# Side-chain preferences of a minibinder against the acetolactate synthase 2 regulatory subunit

Target sequence: MQHTLNITTRNEASVVERLLQVTRYRGYQLAGLAMTPLTDRAGLQITLTVQSEKPITLLTSQLVKLYDVQQLELASADVAVLRA

Starting binder sequence: SPLRRAFPEDVRRRAAERGQSIVEFDLTDLGDFLELLRRAIRLVRDAPGVSFVVLVDGSVYILVLIFRDRAALRRNRDIVQALIDRFGVSRMN

Structure prediction before any mutation:
Amino acid sequence: MQHTLNITTRNEASVVERLLQVTRYRGYQLAGLAMTPLTDRAGLQITLTVQSEKPITLLTSQLVKLYDVQQLELASADVAVLRA
Amino acid sequence: SPLRRAFPEDVRRRAAERGQSIVEFDLTDLGDFLELLRRAIRLVRDAPGVSFVVLVDGSVYILVLIFRDRAALRRNRDIVQALIDRFGVSRMN
């Protein structure tokens, strides 16, 4: 099952690597990653797509603990969001 | 998955619609990919008008740098050329 997370972070180079490290350590497969700066480069908007049979809450509870993560939202469960 | 085959075409099409320039990397080595990713993150942090997207499929790693316009690409041409020299480039528009 795929899940898409919309994550807002501080503008730090290491945050994406840390997101990927936690994702892999917890047994979630990376399916996609997109990143854009927020206006004026104050932060980063990251879209992380993962695949796993595990509940997504096991991953999100770990990701929200990361220092550079400011906000994390689970994208709609609507599968059509992933059919671009 | 259909997304893996369509991913670069979708990126190219959307970039063309938006007047964006792109540089595509297609790697199979995890170590090279992680170094490229670290440099891409730093570039996005340090340069206005730069973003990227990644698709991972098994041991294939696709990273596409996306520049708001040609001027953004030109402002970063030295960094981009260094990335191309080290990692190769699969496509550039």

The target was the regulatory subunit of acetolactate synthase 2 from Gammaproteobacteria, and the binder was a 93-residue minibinder. The site comprised a target helix bearing Ala13, Val16, Glu17, Leu20 and Arg24, a target strand running from Leu30 to Pro37, and the target's nearby Asn11, Glu12, Arg41 and Leu44. In the starting design, the binder's second helix lay across this surface, while its second strand paired with the target strand through backbone hydrogen bonds.

All structures and changes in binding described here were predicted by computation, and none was measured. Each step ranked a variant carrying one change against the running best. Residues belong to the binder unless identified as the target's.

## The face toward the target helix

The first step made the change L30E in the second helix, where Leu30 had no consistent contact with the target. The variant's predicted grip was far tighter than before, and it became the running best. Glu30 only grazed target Arg24, but the binder shifted. Val56 gained packing against target Ala31, Arg45 exchanged packing for a hydrogen bond with target Asn11, and Ile41 lost its packing on target Ala13. The gain may have owed something to this repositioning, since the glutamate's own faint contact hardly explained it.

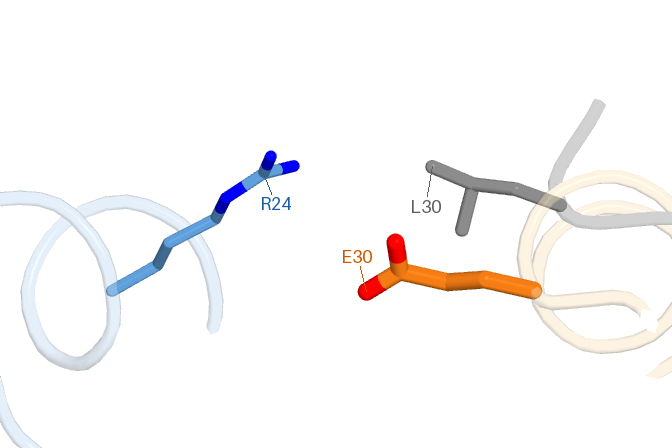
L30E beside target Arg24, with the old side chain in gray, the new one in orange and the target's residues in blue. In every panel, a dashed line is a polar contact in that particular model; the text follows the consensus of the predictions, so the two can differ.

The next step, R38L, replaced an arginine of the same helix that lightly touched target Glu17. In the model, the change seemed unfavorable to binding, and it was set aside. Leu38 packed against target Glu17, while Phe7 and Asp10 gained contacts with target Val81 and Leu82, respectively. A hydrocarbon side chain was probably a poorer neighbor for the acidic group than a positively charged one.

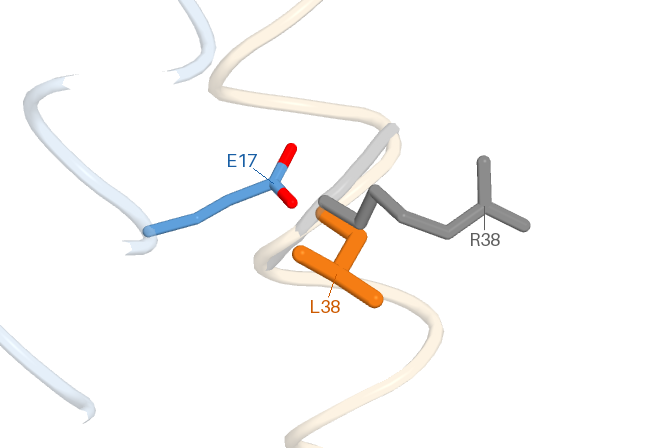
R38L beside target Glu17.

## The paired strands

Val54, in the second strand, both packed against target Leu33 and shared a backbone hydrogen bond with it. The change V54W appeared to impair predicted binding severely, and valine was retained. The variant could not be placed on the target with confidence, so its contacts were unknown. The bulky indole plausibly could not fit while the two backbones stayed close enough to pair.

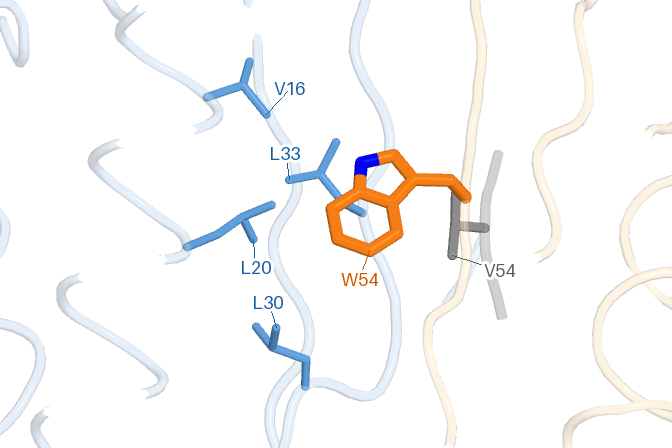
V54W with target Val16, Leu20, Leu30 and Leu33.

V53E altered the neighboring valine, which rested against target Ala34, Arg83 and Ala84. This binder was computed to be a stronger candidate than the running best and took its place. Glu53 only brushed target Leu33 and Ala34. As the pose shifted, Ile41 regained target Ala13, and Arg45 lost its hydrogen bonding to target Asn11. Close packing at position 53 thus seemed dispensable, although the contacts did not reveal why glutamate was preferred.

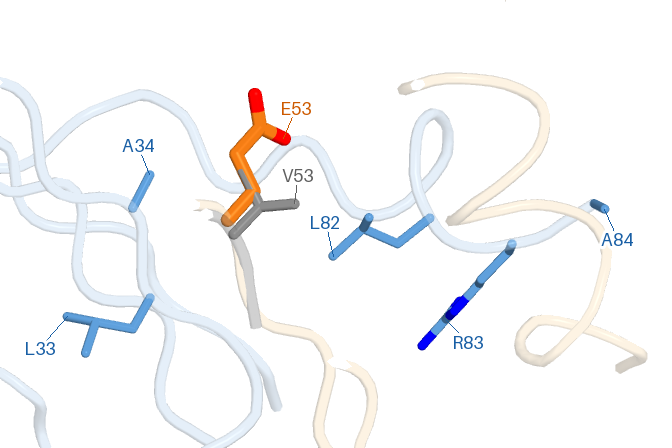
V53E with target Leu33, Ala34, Leu82, Arg83 and Ala84.

## The hydrophobic center and its surroundings

With L30E and V53E in place, L37F changed a second-helix leucine that packed against target Leu33. The binder was expected to bind much less tightly, and the change was dropped. Phe37 lay against target Ala13, Val16 and Met35 in a different binding pose, suggesting that the original arrangement could not accommodate a rigid aromatic ring here.

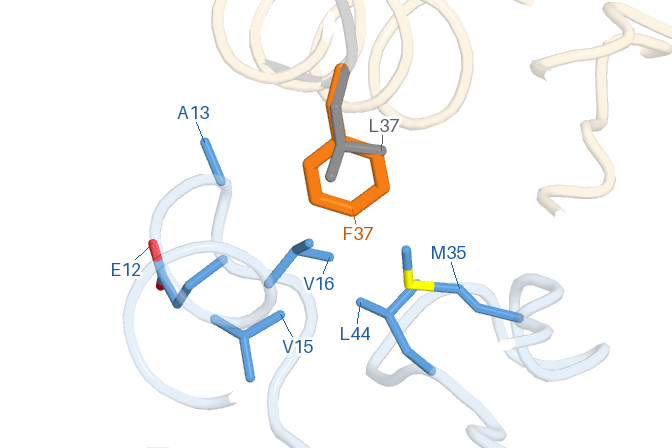
L37F, with the old binder laid onto the new pose, near target Ala13, Val16 and Met35.

L3A shortened a first-helix leucine that had no lasting contact with the target. The modelled grip was about as tight as before, leaving the running best unchanged. Ala3 also found no steady partner, as might be expected outside the interface.

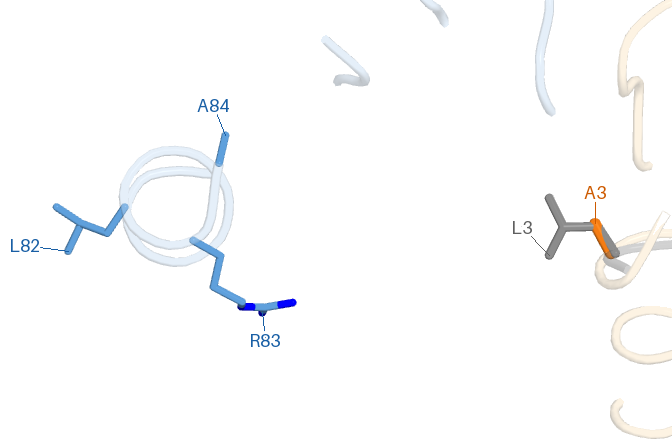
L3A with target Leu82, Arg83 and Ala84.

R38K returned to the arginine that grazed target Glu17. Placed in the running best, it seemed inconsequential for predicted binding and was not adopted. Lys38 kept the same light contact. Taken with the leucine variant, this suggested that positive charge mattered more here than the exact shape of the side chain.

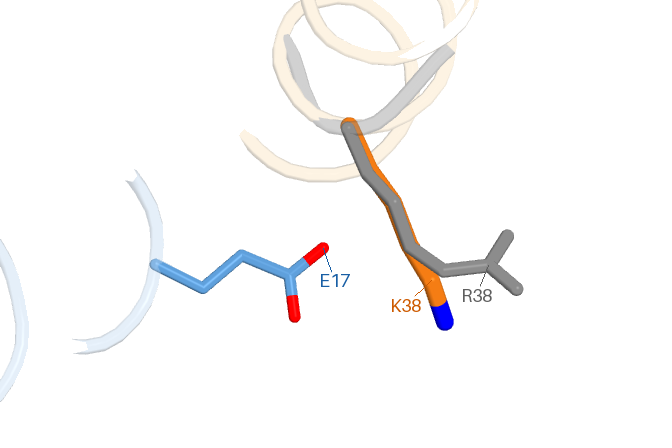
R38K beside target Glu17.

V44I enlarged a second-helix valine seated on target Met35 and Pro37. The change appeared to impair modelled binding, so Val44 stayed. Ile44 kept target Pro37 but lost target Met35, and the binder adopted a different pose. Even one extra carbon may have been too much for this space.

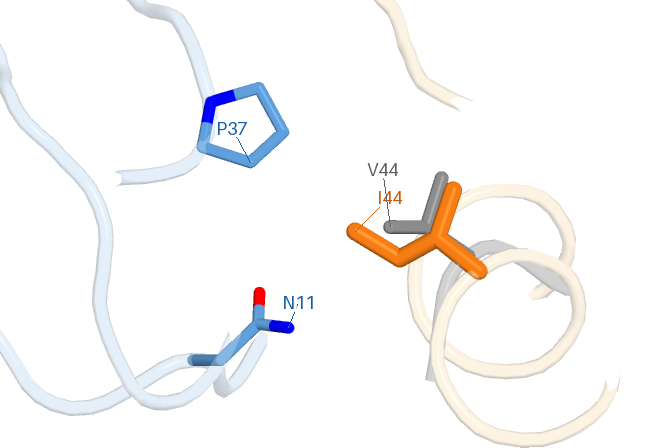
V44I, with the old binder laid onto the new pose, near target Asn11 and Pro37.

F52Y added a hydroxyl to Phe52, a second-strand residue that packed against target Leu33 and Met35 and shared a backbone hydrogen bond with the latter. The variant was predicted to be a weaker binder than the running best and was discarded. Tyr52 lay against target Met35 and Pro37 without that backbone bond. In the shifted pose, Glu30 formed a salt bridge with target Arg24, Leu34 met target Glu17, and Leu37 moved from target Leu33 to target Val16, while Ile41 lost target Val16 and Met35. The polar hydroxyl probably suited this hydrophobic region poorly and displaced the packing around it.

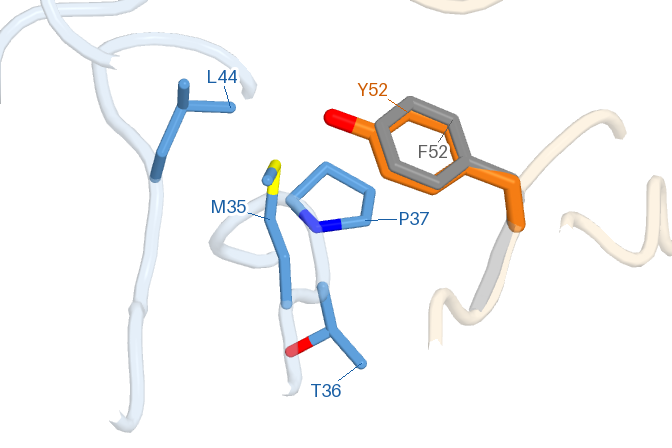
F52Y, with the old binder laid onto the new pose, near target Met35, Thr36, Pro37 and Leu44.

## The helix end beside the target loops

R45V replaced an arginine near the end of the second helix that lay against target Glu12 and Ala13. With this change the binder was expected to bind far more tightly, and it became the running best. Val45 packed against target Asn11, Glu12 and Ala13, and its backbone hydrogen-bonded to target Asn11 and Arg41. A compact, uncharged side chain may have let the helix end settle against the loops, perhaps also relieving repulsion from target Arg41.

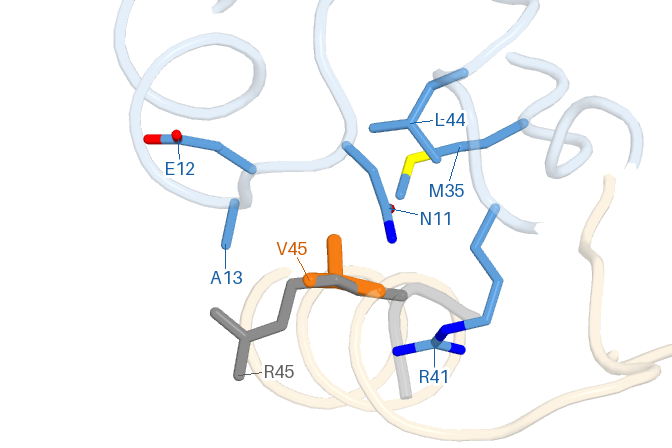
R45V with target Asn11, Glu12, Ala13, Met35, Arg41 and Leu44.

In this new background, D46G removed the side chain of Asp46, whose backbone hydrogen-bonded to target Arg41. The computed grip was neither appreciably tighter nor looser, and aspartate was kept. Gly46 only skimmed target Arg41, so neither the acidic group nor that hydrogen bond seemed essential.

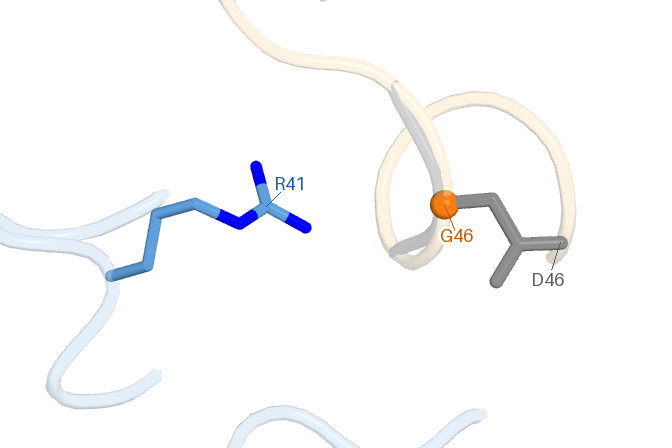
D46G beside target Arg41.

R42P placed proline in the second helix, where Arg42 made a glancing contact with target Ala13. The change seemed to matter little for predicted binding and was not carried forward. Pro42 touched the same residue just as lightly. Proline often disturbs helices because it lacks a backbone amide hydrogen, and the contacts did not explain why it was tolerated here.

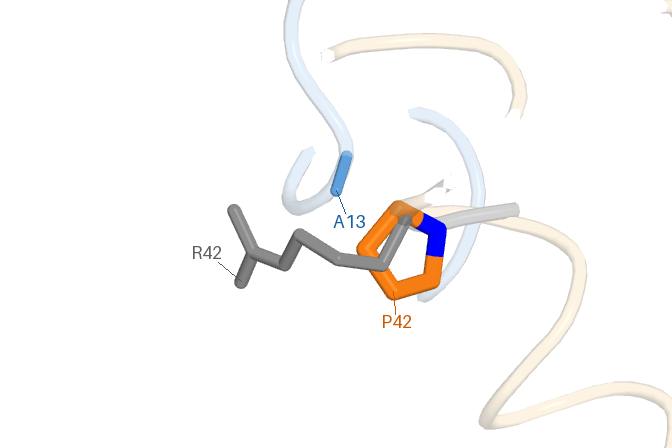
R42P beside target Ala13.

## The rim and the outer surface

N76L changed a third-helix asparagine with no stable target contact. It appeared to have essentially no effect on modelled binding, and the running best stood. Leu76 did not engage the target either, so its added hydrophobic surface presumably had nothing there to pack against.

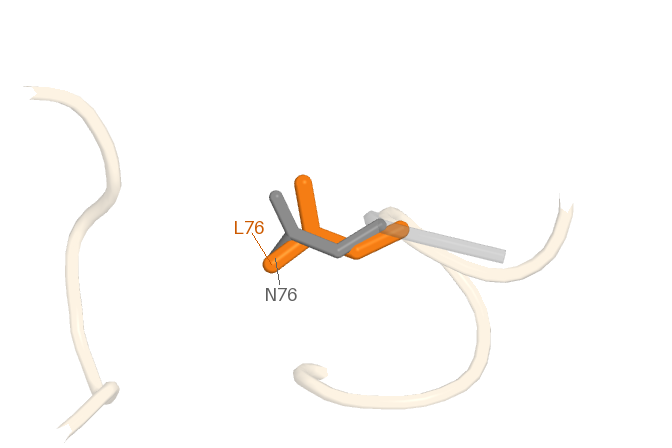
N76L, with no target residue close enough to be drawn.

L55V trimmed a second-strand leucine that just reached target Ala31. The resulting binder was predicted to be comparable to the running best and did not replace it. Val55 brushed target Ala31 and Gly32. Valine generally suits strands, but both side chains were probably too marginal to the interface to make a difference.

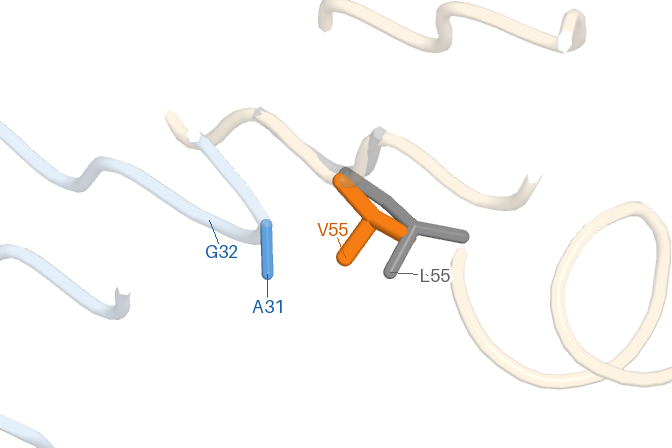
L55V with target Ala31 and Gly32.

E30R reversed the charge of Glu30, which in the running best now formed a salt bridge with target Arg24. The binder was expected to bind about as tightly, and Glu30 remained. Arg30 brought its positive charge close to target Arg24 without evident cost, suggesting that the salt bridge contributed little, perhaps because water screens charges at an interface edge.

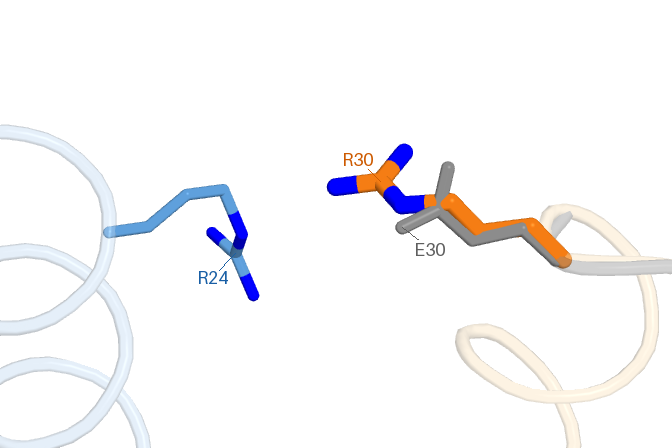
E30R beside target Arg24.

R74D reversed a charge in the third helix, where Arg74 had no regular partner on the target. The predicted grip was much as before, and the change was not kept. Asp74 also stayed clear of the target, probably too distant for its charge to count.

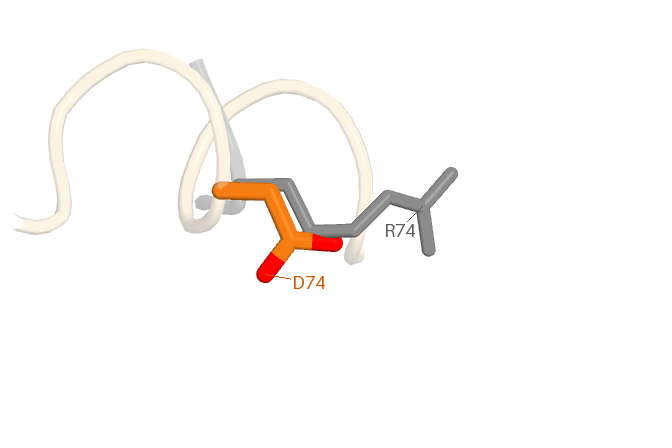
R74D, with no target residue close enough to be drawn.

E30I exchanged the glutamate paired with target Arg24 for a branched hydrophobic residue. In the model this seemed inconsequential for binding, and the running best was retained. Ile30 had no persistent target contact. Because acidic, basic and hydrophobic residues fared alike in this background, neither charge nor polarity readily accounted for the earlier gain from L30E, whose cause remained unresolved.

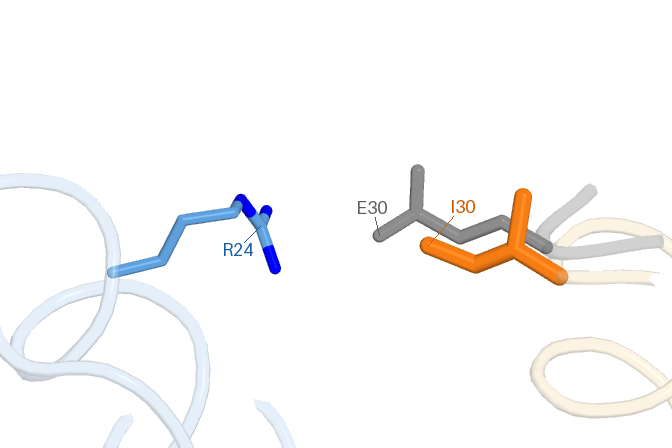
E30I beside target Arg24.

## The interface as a whole

The best design of the series carried L30E, V53E and R45V. It ranked far above the start in predicted binding, and its interface was modelled with confidence.

Final binder sequence: SPLRRAFPEDVRRRAAERGQSIVEFDLTDEGDFLELLRRAIRLVVDAPGVSFEVLVDGSVYILVLIFRDRAALRRNRDIVQALIDRFGVSRMN

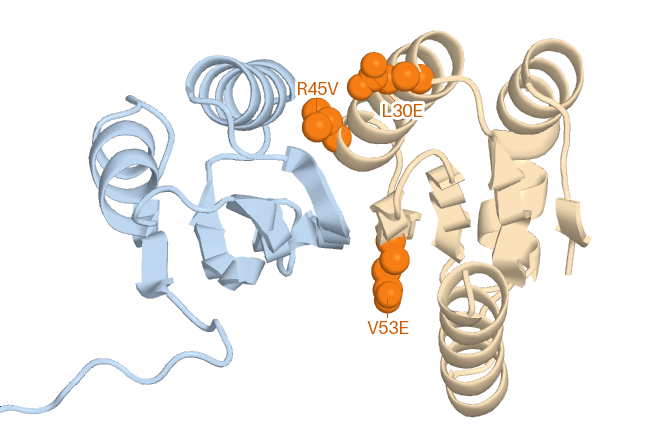
The final complex, with the target in pale blue, the binder in pale orange and the side chains that differ from the start as orange spheres.

The predictions favored a binder that paired with the target strand and covered the adjacent hydrophobic surface with closely fitting side chains. Phe52, Val54 and Val56 made backbone hydrogen bonds with target Met35, Leu33 and Ala31, respectively, and packed along that strand. From the helix, Phe33 covered target Leu30, Leu37 met target Leu20 and Leu33, Ile41 lay on target Ala13, Val16 and Met35, and Val44 sat on target Met35 and Pro37. Among the residues compared, the models preferred leucine at 37, valine at 44 and 54, and phenylalanine at 52.

Around this center, the predictions favored compact valine over arginine at 45, glutamate over valine at 53, and a positive side chain at 38 beside target Glu17. Glutamate outranked leucine at 30, although arginine and isoleucine later served about as well. Positions 3, 42, 46, 55, 74 and 76 were indifferent to the changes tried. The features to avoid, by these predictions, were a hydrophobic replacement at 38, a hydroxyl on the ring at 52, and added bulk in the center, above all aromatic rings at 37 and 54.